# A nanobody against a Kouleothrix copper-binding protein

The starting design was a 126-residue nanobody that laid its CDR3 loop along a strand of a copper-binding protein from Kouleothrix, beside a helix. Every structure and outcome described here was computed, and none was confirmed by experiment.

Target sequence, possibly one domain of the protein: METEQLLVPEISCNHCVRAISDAVNALPGVQLVTVDLAGKTVRVAHDRRTDLAAIMGAINEAGYEEIAVLT

Starting nanobody: EVQLVESGGGLVQPGGSLRLSCAASGRTDSIGYMAWFRQAPGQEREFVAGINWDGDDTLYADSVRGRFTNSRDNSKNTLYLQMNSLRAEDTAVYYCAASSLVVVKGRIGASDMDYWGQGTLVTVSS

A model of the two together, with the target as the first chain:
């Protein structure tokens, strides 16, 4: 089980969150997804059925191209 | 800041129904997630039901699934918990809680909640 924290500066509202949610939830092995709207961060807990690259790709496909990985 | 006020608690017989309300006020535009928790005497506060503030995804504790329905009315900034088929084990103080986090999959615990109501007592007794 790994947790990614991603800064997605283009998040502005709950509608944006829905788009990101739909994209990430389509991936296998995703257990928890939370969004901090004020901080513009997405947290994803996942197992080995997916990885960081797939998660970033799903968010990109939802229309959010700027993503920074936080450590 | 956000204020949460619960209402609707009371005494009910097993098999009965109650509807709890949680009125939110203040900076409600900052709320991303709301949930009901409950605490029976001598027990830790436990998750009952949670809902994203956009209203699409509701999760329930296994002990209440099929009996409780979580819903909201955005025009009134109010969260509802319809409790049907009540049992003695449902006796508890029910709390409304809110977080600025939006939970899109899974659930978050009491430690992630930013705001809490005062609680409303539900007693299920014959």
């Amino acid at each position: 089980m790994e947790t990614e924290q991603l800064l997605v500066p283009e998040i502005s509202c709950n509608h944006c969150v829905r788009a990101i949610s739909d994209a990430v939830n389509a991936l296998p092995g995703v257990q928890l997804v939370t969004v901090d709207l004020a901080g513009k961060t997405v947290r994803v807990a996942h197992d080995r059925r997916t990885d960081l690259a797939a998660i970033m790709g799903a968010i990109n496909e939802a229309g959010y191209e700027e993503i920074a990985v936080l450590t | 800041e956000v204020q949460l006020v619960e209402s609707g608690g009371g005494l009910v017989q097993p098999g009965g129904s109650l509807r709890l309300s949680c009125a939110a006020s203040g900076r409600t535009d900052s709320i991303g997630y709301m949930a009901w928790f409950r605490q029976a005497p001598g027990q830790e506060r436990e998750f009952v039901a949670g809902i994203n503030w956009d209203g699409d995804d509701t999760l329930y504790a296994d002990s209440v699934r099929g009996r409780f329905t979580n819903s909201r009315d955005n025009s009134k900034n109010t969260l509802y918990l319809q409790m049907n088929s009540l049992r003695a084990e449902d006796t508890a103080v029910y709390y409304c809680a809110a977080s600025s986090l939006v939970v899109v999959k899974g659930r978050i615990g009491a430690s992630d909640m930013d705001y809490w109501g005062q609680g409303t007592l539900v007693t299920v007794s014959s």

Numbering runs sequentially along each chain and follows no antibody scheme. The binder's V102 formed a backbone hydrogen bond with target V35, and its V104 and K105 did likewise with target V33. Their side chains reached the helix and neighboring loops, while binder L101 rested on target D36. From CDR2, D54 made a salt bridge with target R18. All mutations below were made in the binder, each variant being built from the running best.

## CDR3 along the target strand

When V102I was applied, binding was predicted to strengthen. Valine had touched target V17 and L37 and hydrogen-bonded to the backbone of V35. Isoleucine kept all of this and also packed against V35, suggesting that its extra carbon filled spare room in a hydrophobic patch. This variant became the running best.

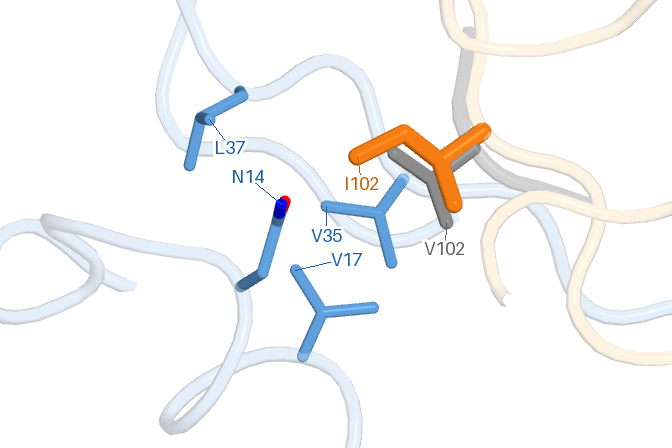
V102I near target V17, V35 and L37, with the old side chain gray, the new one orange and target residues blue. Here and below, any dashes link polar atoms that lie close in one sampled model; the discussion ignores those that don't recur across predictions.

Next to the running best, the I102V/D112N variant was predicted to bind far worse. It gave up the isoleucine packing and neutralized an aspartate that had grazed target R43. No reliable complex emerged. Valine had been compatible with the starting pose, so the reversion alone was not an obvious explanation.

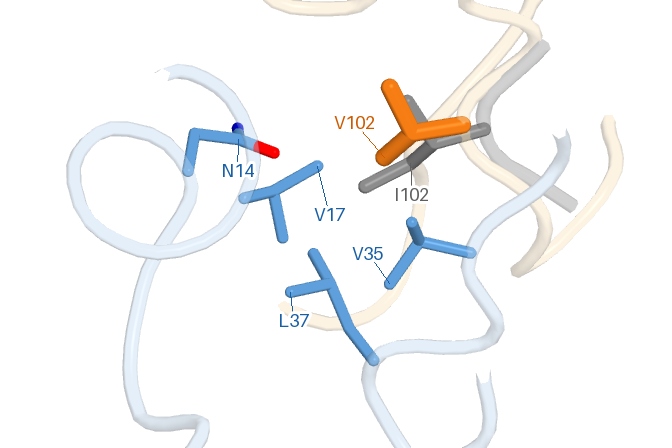
I102V beside target V17, V35 and L37.

D54V/V104T pushed predicted binding upward, and both mutations were kept. Binder D54 had by then been only brushing target R18, and valine did the same. T104 retained the contact with target S21 and the backbone bond to V33, gave up side-chain packing against V33, and added a hydrogen bond from its backbone to N25. Threonine has valine's shape but carries a hydroxyl, which may have suited this polar part of the helix, although the credit could not be divided.

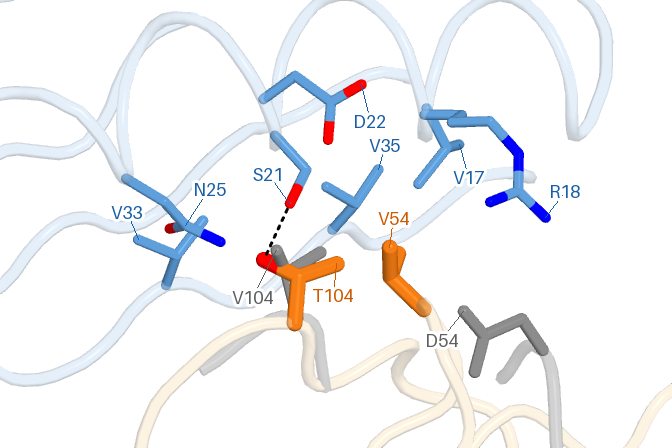
V104T and D54V with target R18, S21, N25 and V33.

With G55S/L101H, the binder was expected to hold the target far less avidly. G55 had made no lasting contact, whereas L101 had leaned on target D36. The variant could not be placed with confidence. A polar ring may have replaced leucine poorly, or serine may have restricted a CDR2 conformation open to glycine.

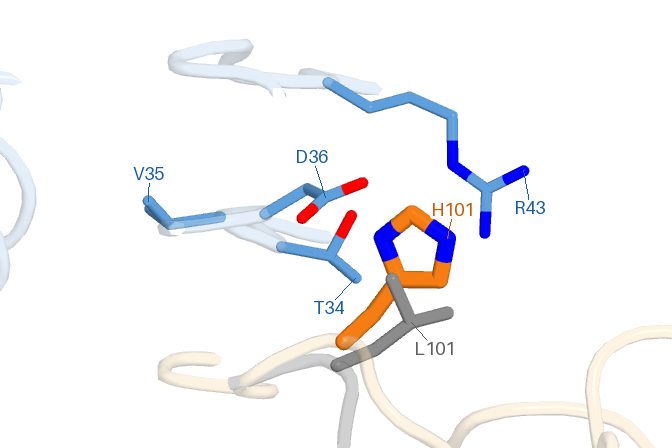
L101H near target T34, V35 and D36.

## The flanks of the paired strands

K105R raised predicted binding above the running best. Lysine had lain against target N25, V30 and V33, hydrogen-bonding to the backbones of V30 and V33. Arginine preserved these interactions, added a hydrogen bond to the backbone of N25 and extended the packing to Q31. Its guanidinium group can donate to several carbonyls at once, a likely advantage where the helix gives way to a loop. Binder I102 also regained its contact with target V35, which had lapsed. R105 was carried forward.

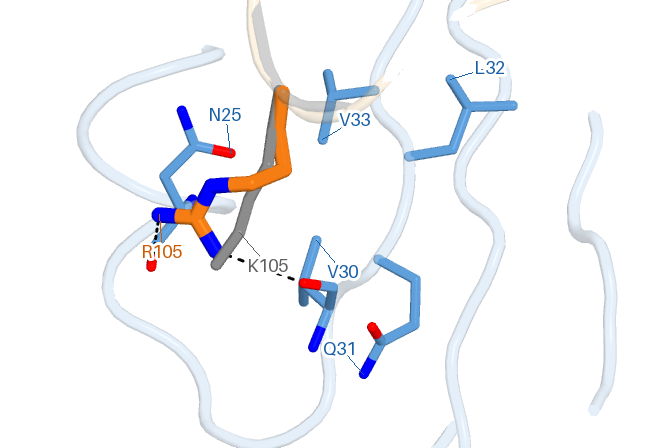
K105R among target N25, V30, Q31 and V33.

For V54R, the predicted outcome was a large loss of affinity. Valine had scarcely met target R18, but arginine brought a positive charge close to it. A salt bridge formed with target D22, while binder T104 lost its bond to N25. Repulsion from R18 plausibly outweighed the new ion pair.

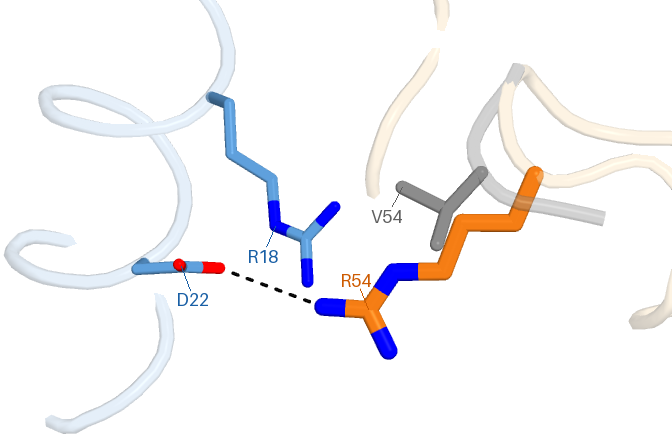
V54R with target R18 and D22.

When G106L was applied, the modelled interaction weakened sharply. Glycine had only skimmed target Q31 and L32, and with leucine no dependable pose was found. The loop may have needed glycine's backbone freedom here, or simply lacked room for a side chain.

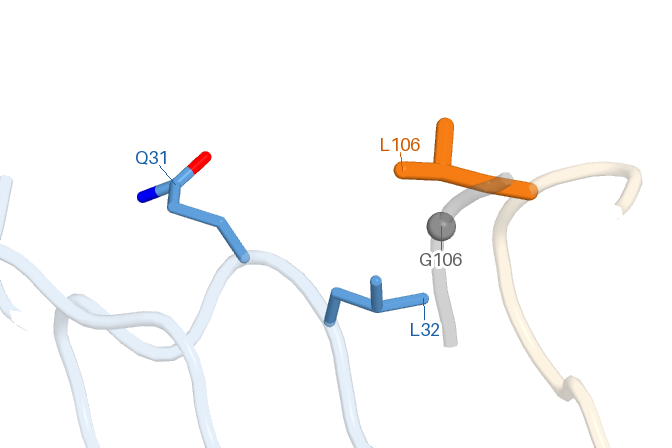
G106L beside target Q31 and L32.

Compared with the running best, the S99A/D112E variant was computed to bind better, and it took over. Neither serine nor alanine at binder position 99 made steady contact. At 112, however, a glancing approach to target R43 became a salt bridge, presumably because glutamate reaches one carbon farther. Binder L101 gained packing against target T34, and T104 lost its bond to N25. The salt bridge was the most visible explanation, but an indirect contribution from A99 could not be excluded.

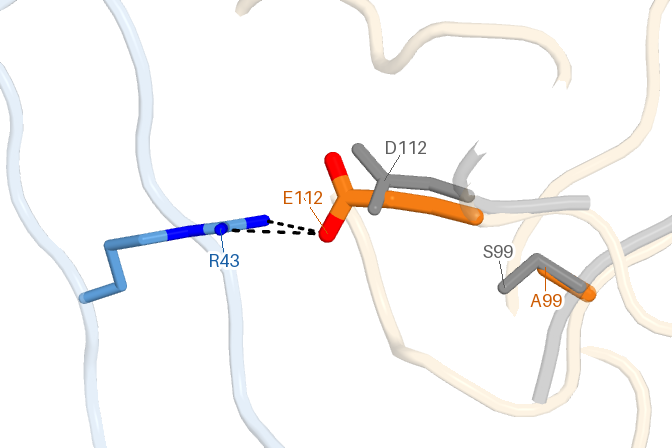
D112E and S99A, shown with target R43.

## The hydrophobic patch and neighboring positions

I102V/I108T drove predicted binding steeply downward. I102 had packed against target V17 and V35, while I108 had lightly touched L32, T34 and R43. Both mutations removed nonpolar surface, which may explain why the complex no longer settled into a trustworthy arrangement. Their separate costs remained unknown.

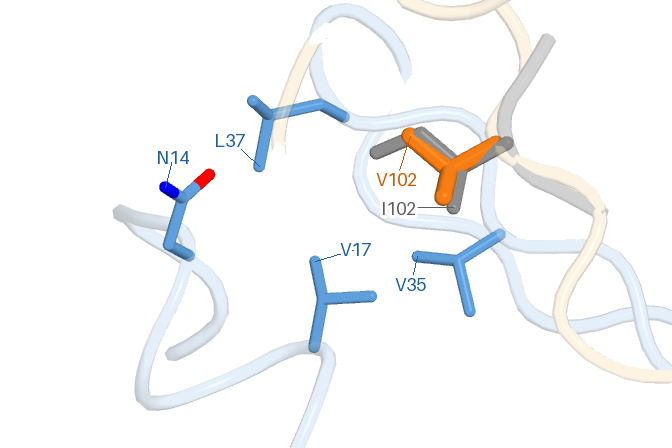
I102V with target V17, V35 and L37.

With W53I/R105G, the binder was likely, by the prediction, to bind much less avidly. Tryptophan had covered target N14 and V17, whereas isoleucine only grazed N14. Glycine at 105 lost arginine's hydrogen bonds and packing, keeping just faint contact with target N25, Q31 and L32. Binder V54 moved against target V17 and I108 against L32, apparently too little to compensate for the removal of two large side chains.

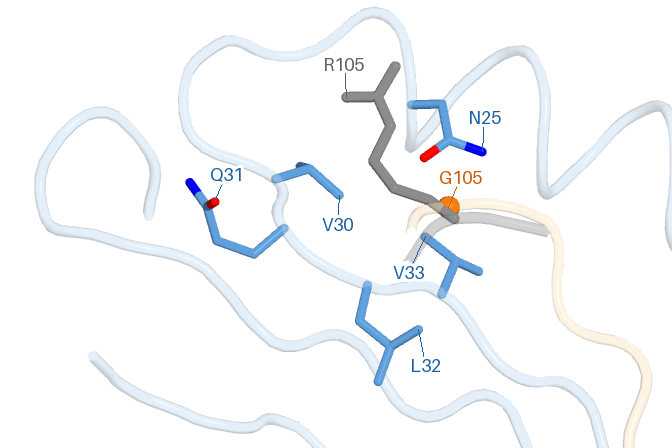
R105G near target N25, V30, Q31 and V33.

W53Q/I102L left predicted binding far below the running best, and the variant's position on the target was uncertain. Both original residues had touched target V17. Glutamine offered no aromatic face, and leucine branches farther from the backbone than isoleucine, so either could have spoiled the fit around that valine.

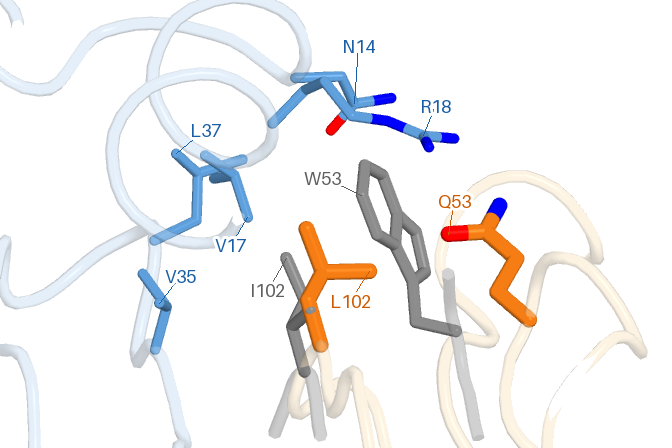
I102L and W53Q laid onto the earlier design's pose, near target N14, V17 and V35.

For I102T/G106Y, the prediction was a steep fall in affinity, with no credible binding geometry. Threonine put a hydroxyl where isoleucine had met nonpolar target V17 and V35. Tyrosine replaced the glycine next to target Q31 and L32, where leucine had already fared badly. Either change might have sufficed.

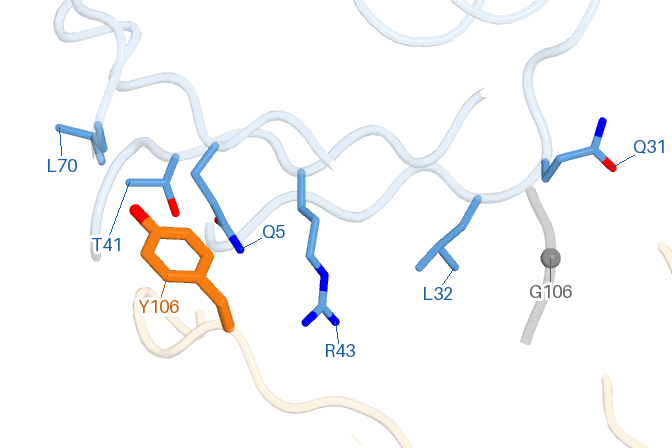
G106Y laid onto the earlier design's pose, near target Q31, L32 and R43.

## The helix face and its surroundings

When T104Y/R107V was applied, predicted binding weakened greatly. In the running best, T104 both touched and hydrogen-bonded to target S21 while pairing with the backbone of V33. R107 had only brushed target L32. The variant yielded no well-defined complex, and although the bulky tyrosine was a natural suspect, this pair could not establish its role.

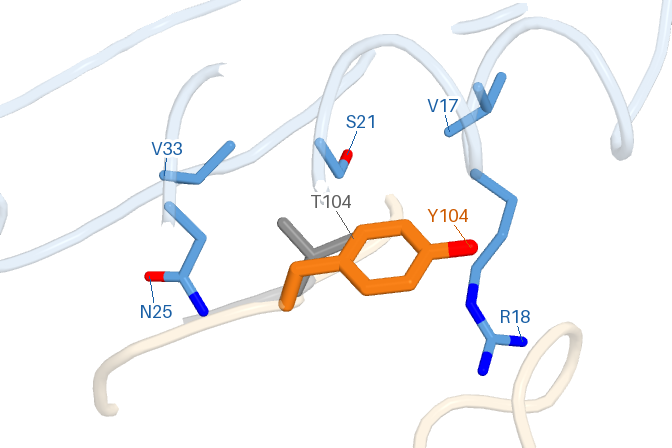
T104Y beside target R18, S21, N25 and V33.

Against the running best, the R105Y/E112P variant was modelled as a far poorer binder and could not be positioned reliably. Tyrosine could not be expected to reproduce arginine's hydrogen bonds to the backbones of target N25 and V30. Proline removed the charge that had paired with target R43 and may also have distorted the loop.

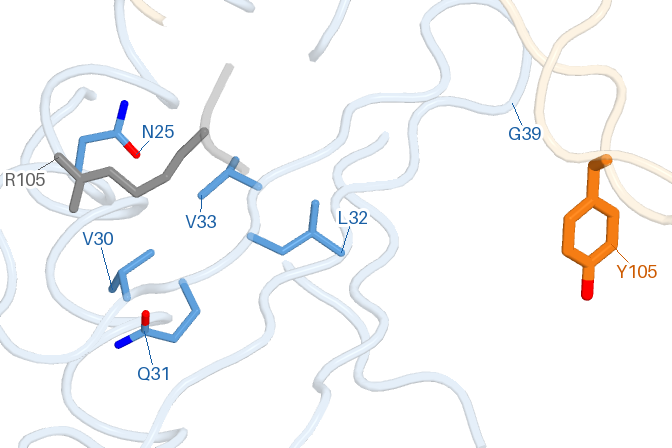
R105Y laid onto the earlier design's pose, near target N25, V30 and V33.

T104Y alone sent predicted binding sharply down. The ring lay against target R18 and S21, but the hydrogen bond to S21 and the backbone bond to V33 disappeared. Binder R105 gained a salt bridge with target D22 while losing its bond to N25. Binder W53 also came away from target V17, and L101 from T34. Tyrosine seemed too large for the site, displacing the loop from its usual seat.

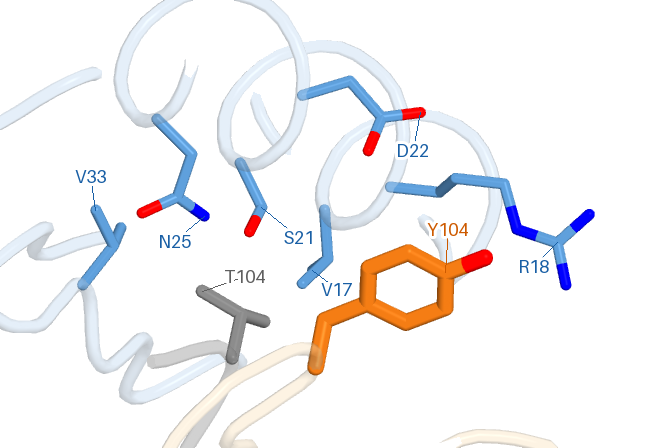
T104Y with target R18, S21, D22 and V33.

With T104V/A110E, the binder was expected to grip the target much less firmly. Valine kept the backbone bond and packed against target S21 and V33, but could not hydrogen-bond to S21. Binder L101 lost its contact with target T34, and I102 its packing against V35. Neither residue at 110 touched the target steadily. The missing hydroxyl may have mattered, though valine had served in earlier designs and an indirect effect of glutamate remained possible.

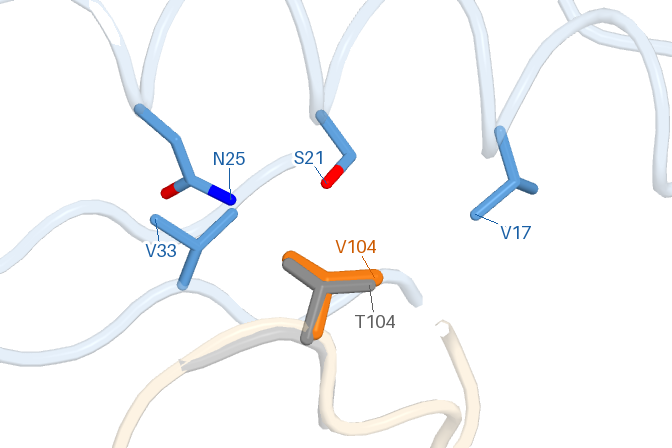
T104V near target S21, N25 and V33.

T104G put predicted binding far beneath the running best. Glycine retained the backbone bond to target V33 and formed one to N25, but had no side chain to engage S21. Packing also lapsed between binder W53, L101 and I102 and target V17, T34 and V35, respectively. Backbone bonds alone were apparently insufficient, and a small branched side chain may have helped keep the loop extended.

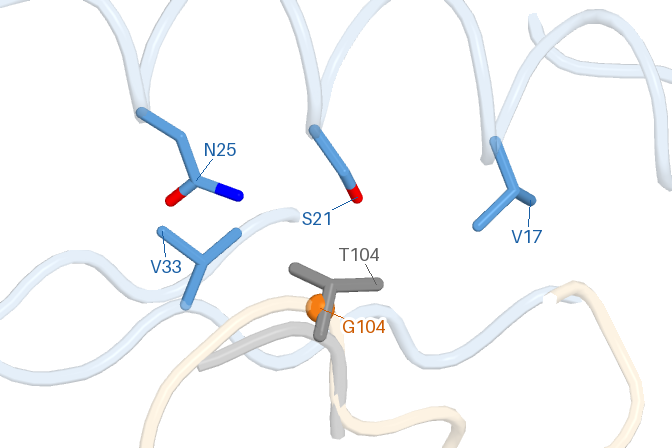
T104G near target S21, N25 and V33.

## The interface as a whole

The best design overall combined D54V/S99A/V102I/V104T/K105R/D112E. It was predicted to bind far better than the starting nanobody, through a confidently modelled interface.

Final nanobody: EVQLVESGGGLVQPGGSLRLSCAASGRTDSIGYMAWFRQAPGQEREFVAGINWVGDDTLYADSVRGRFTNSRDNSKNTLYLQMNSLRAEDTAVYYCAAASLIVTRGRIGASEMDYWGQGTLVTVSS

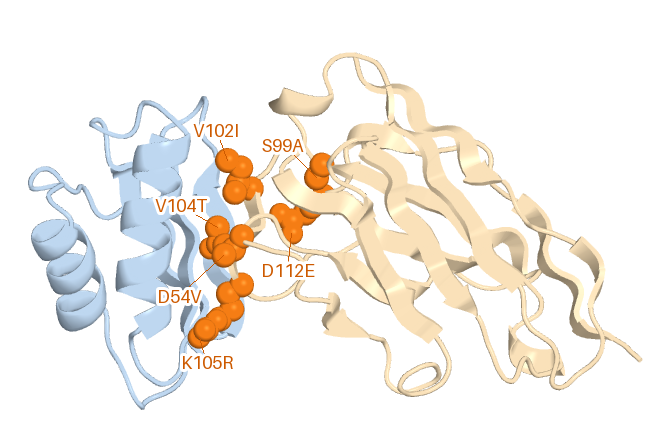
The whole final complex, with the target pale blue, the binder pale orange and side chains that differ from the start as orange spheres.

The predictions favored a CDR3 paired with the backbone of target V33 and V35 through binder positions 102, 104 and 105. At 102 they preferred isoleucine, a branched hydrophobe fitted against target V17 and V35. At 104 they preferred threonine, compact and able to hydrogen-bond to target S21, and at 105 arginine, reaching the backbones of target N25 and V30.

Around this core, the favored design placed a broad aromatic residue at 53 over target N14 and V17, leucine at 101 against T34 and D36, and glutamate at 112 within reach of R43. These choices were less certain, because those positions changed only alongside others.

The predictions argued against arginine at binder position 54 near target R18, against bulk in place of G106, and against either a large ring or no side chain at 104. A new salt bridge to target D22 was no rescue when it came with the loss of established contacts.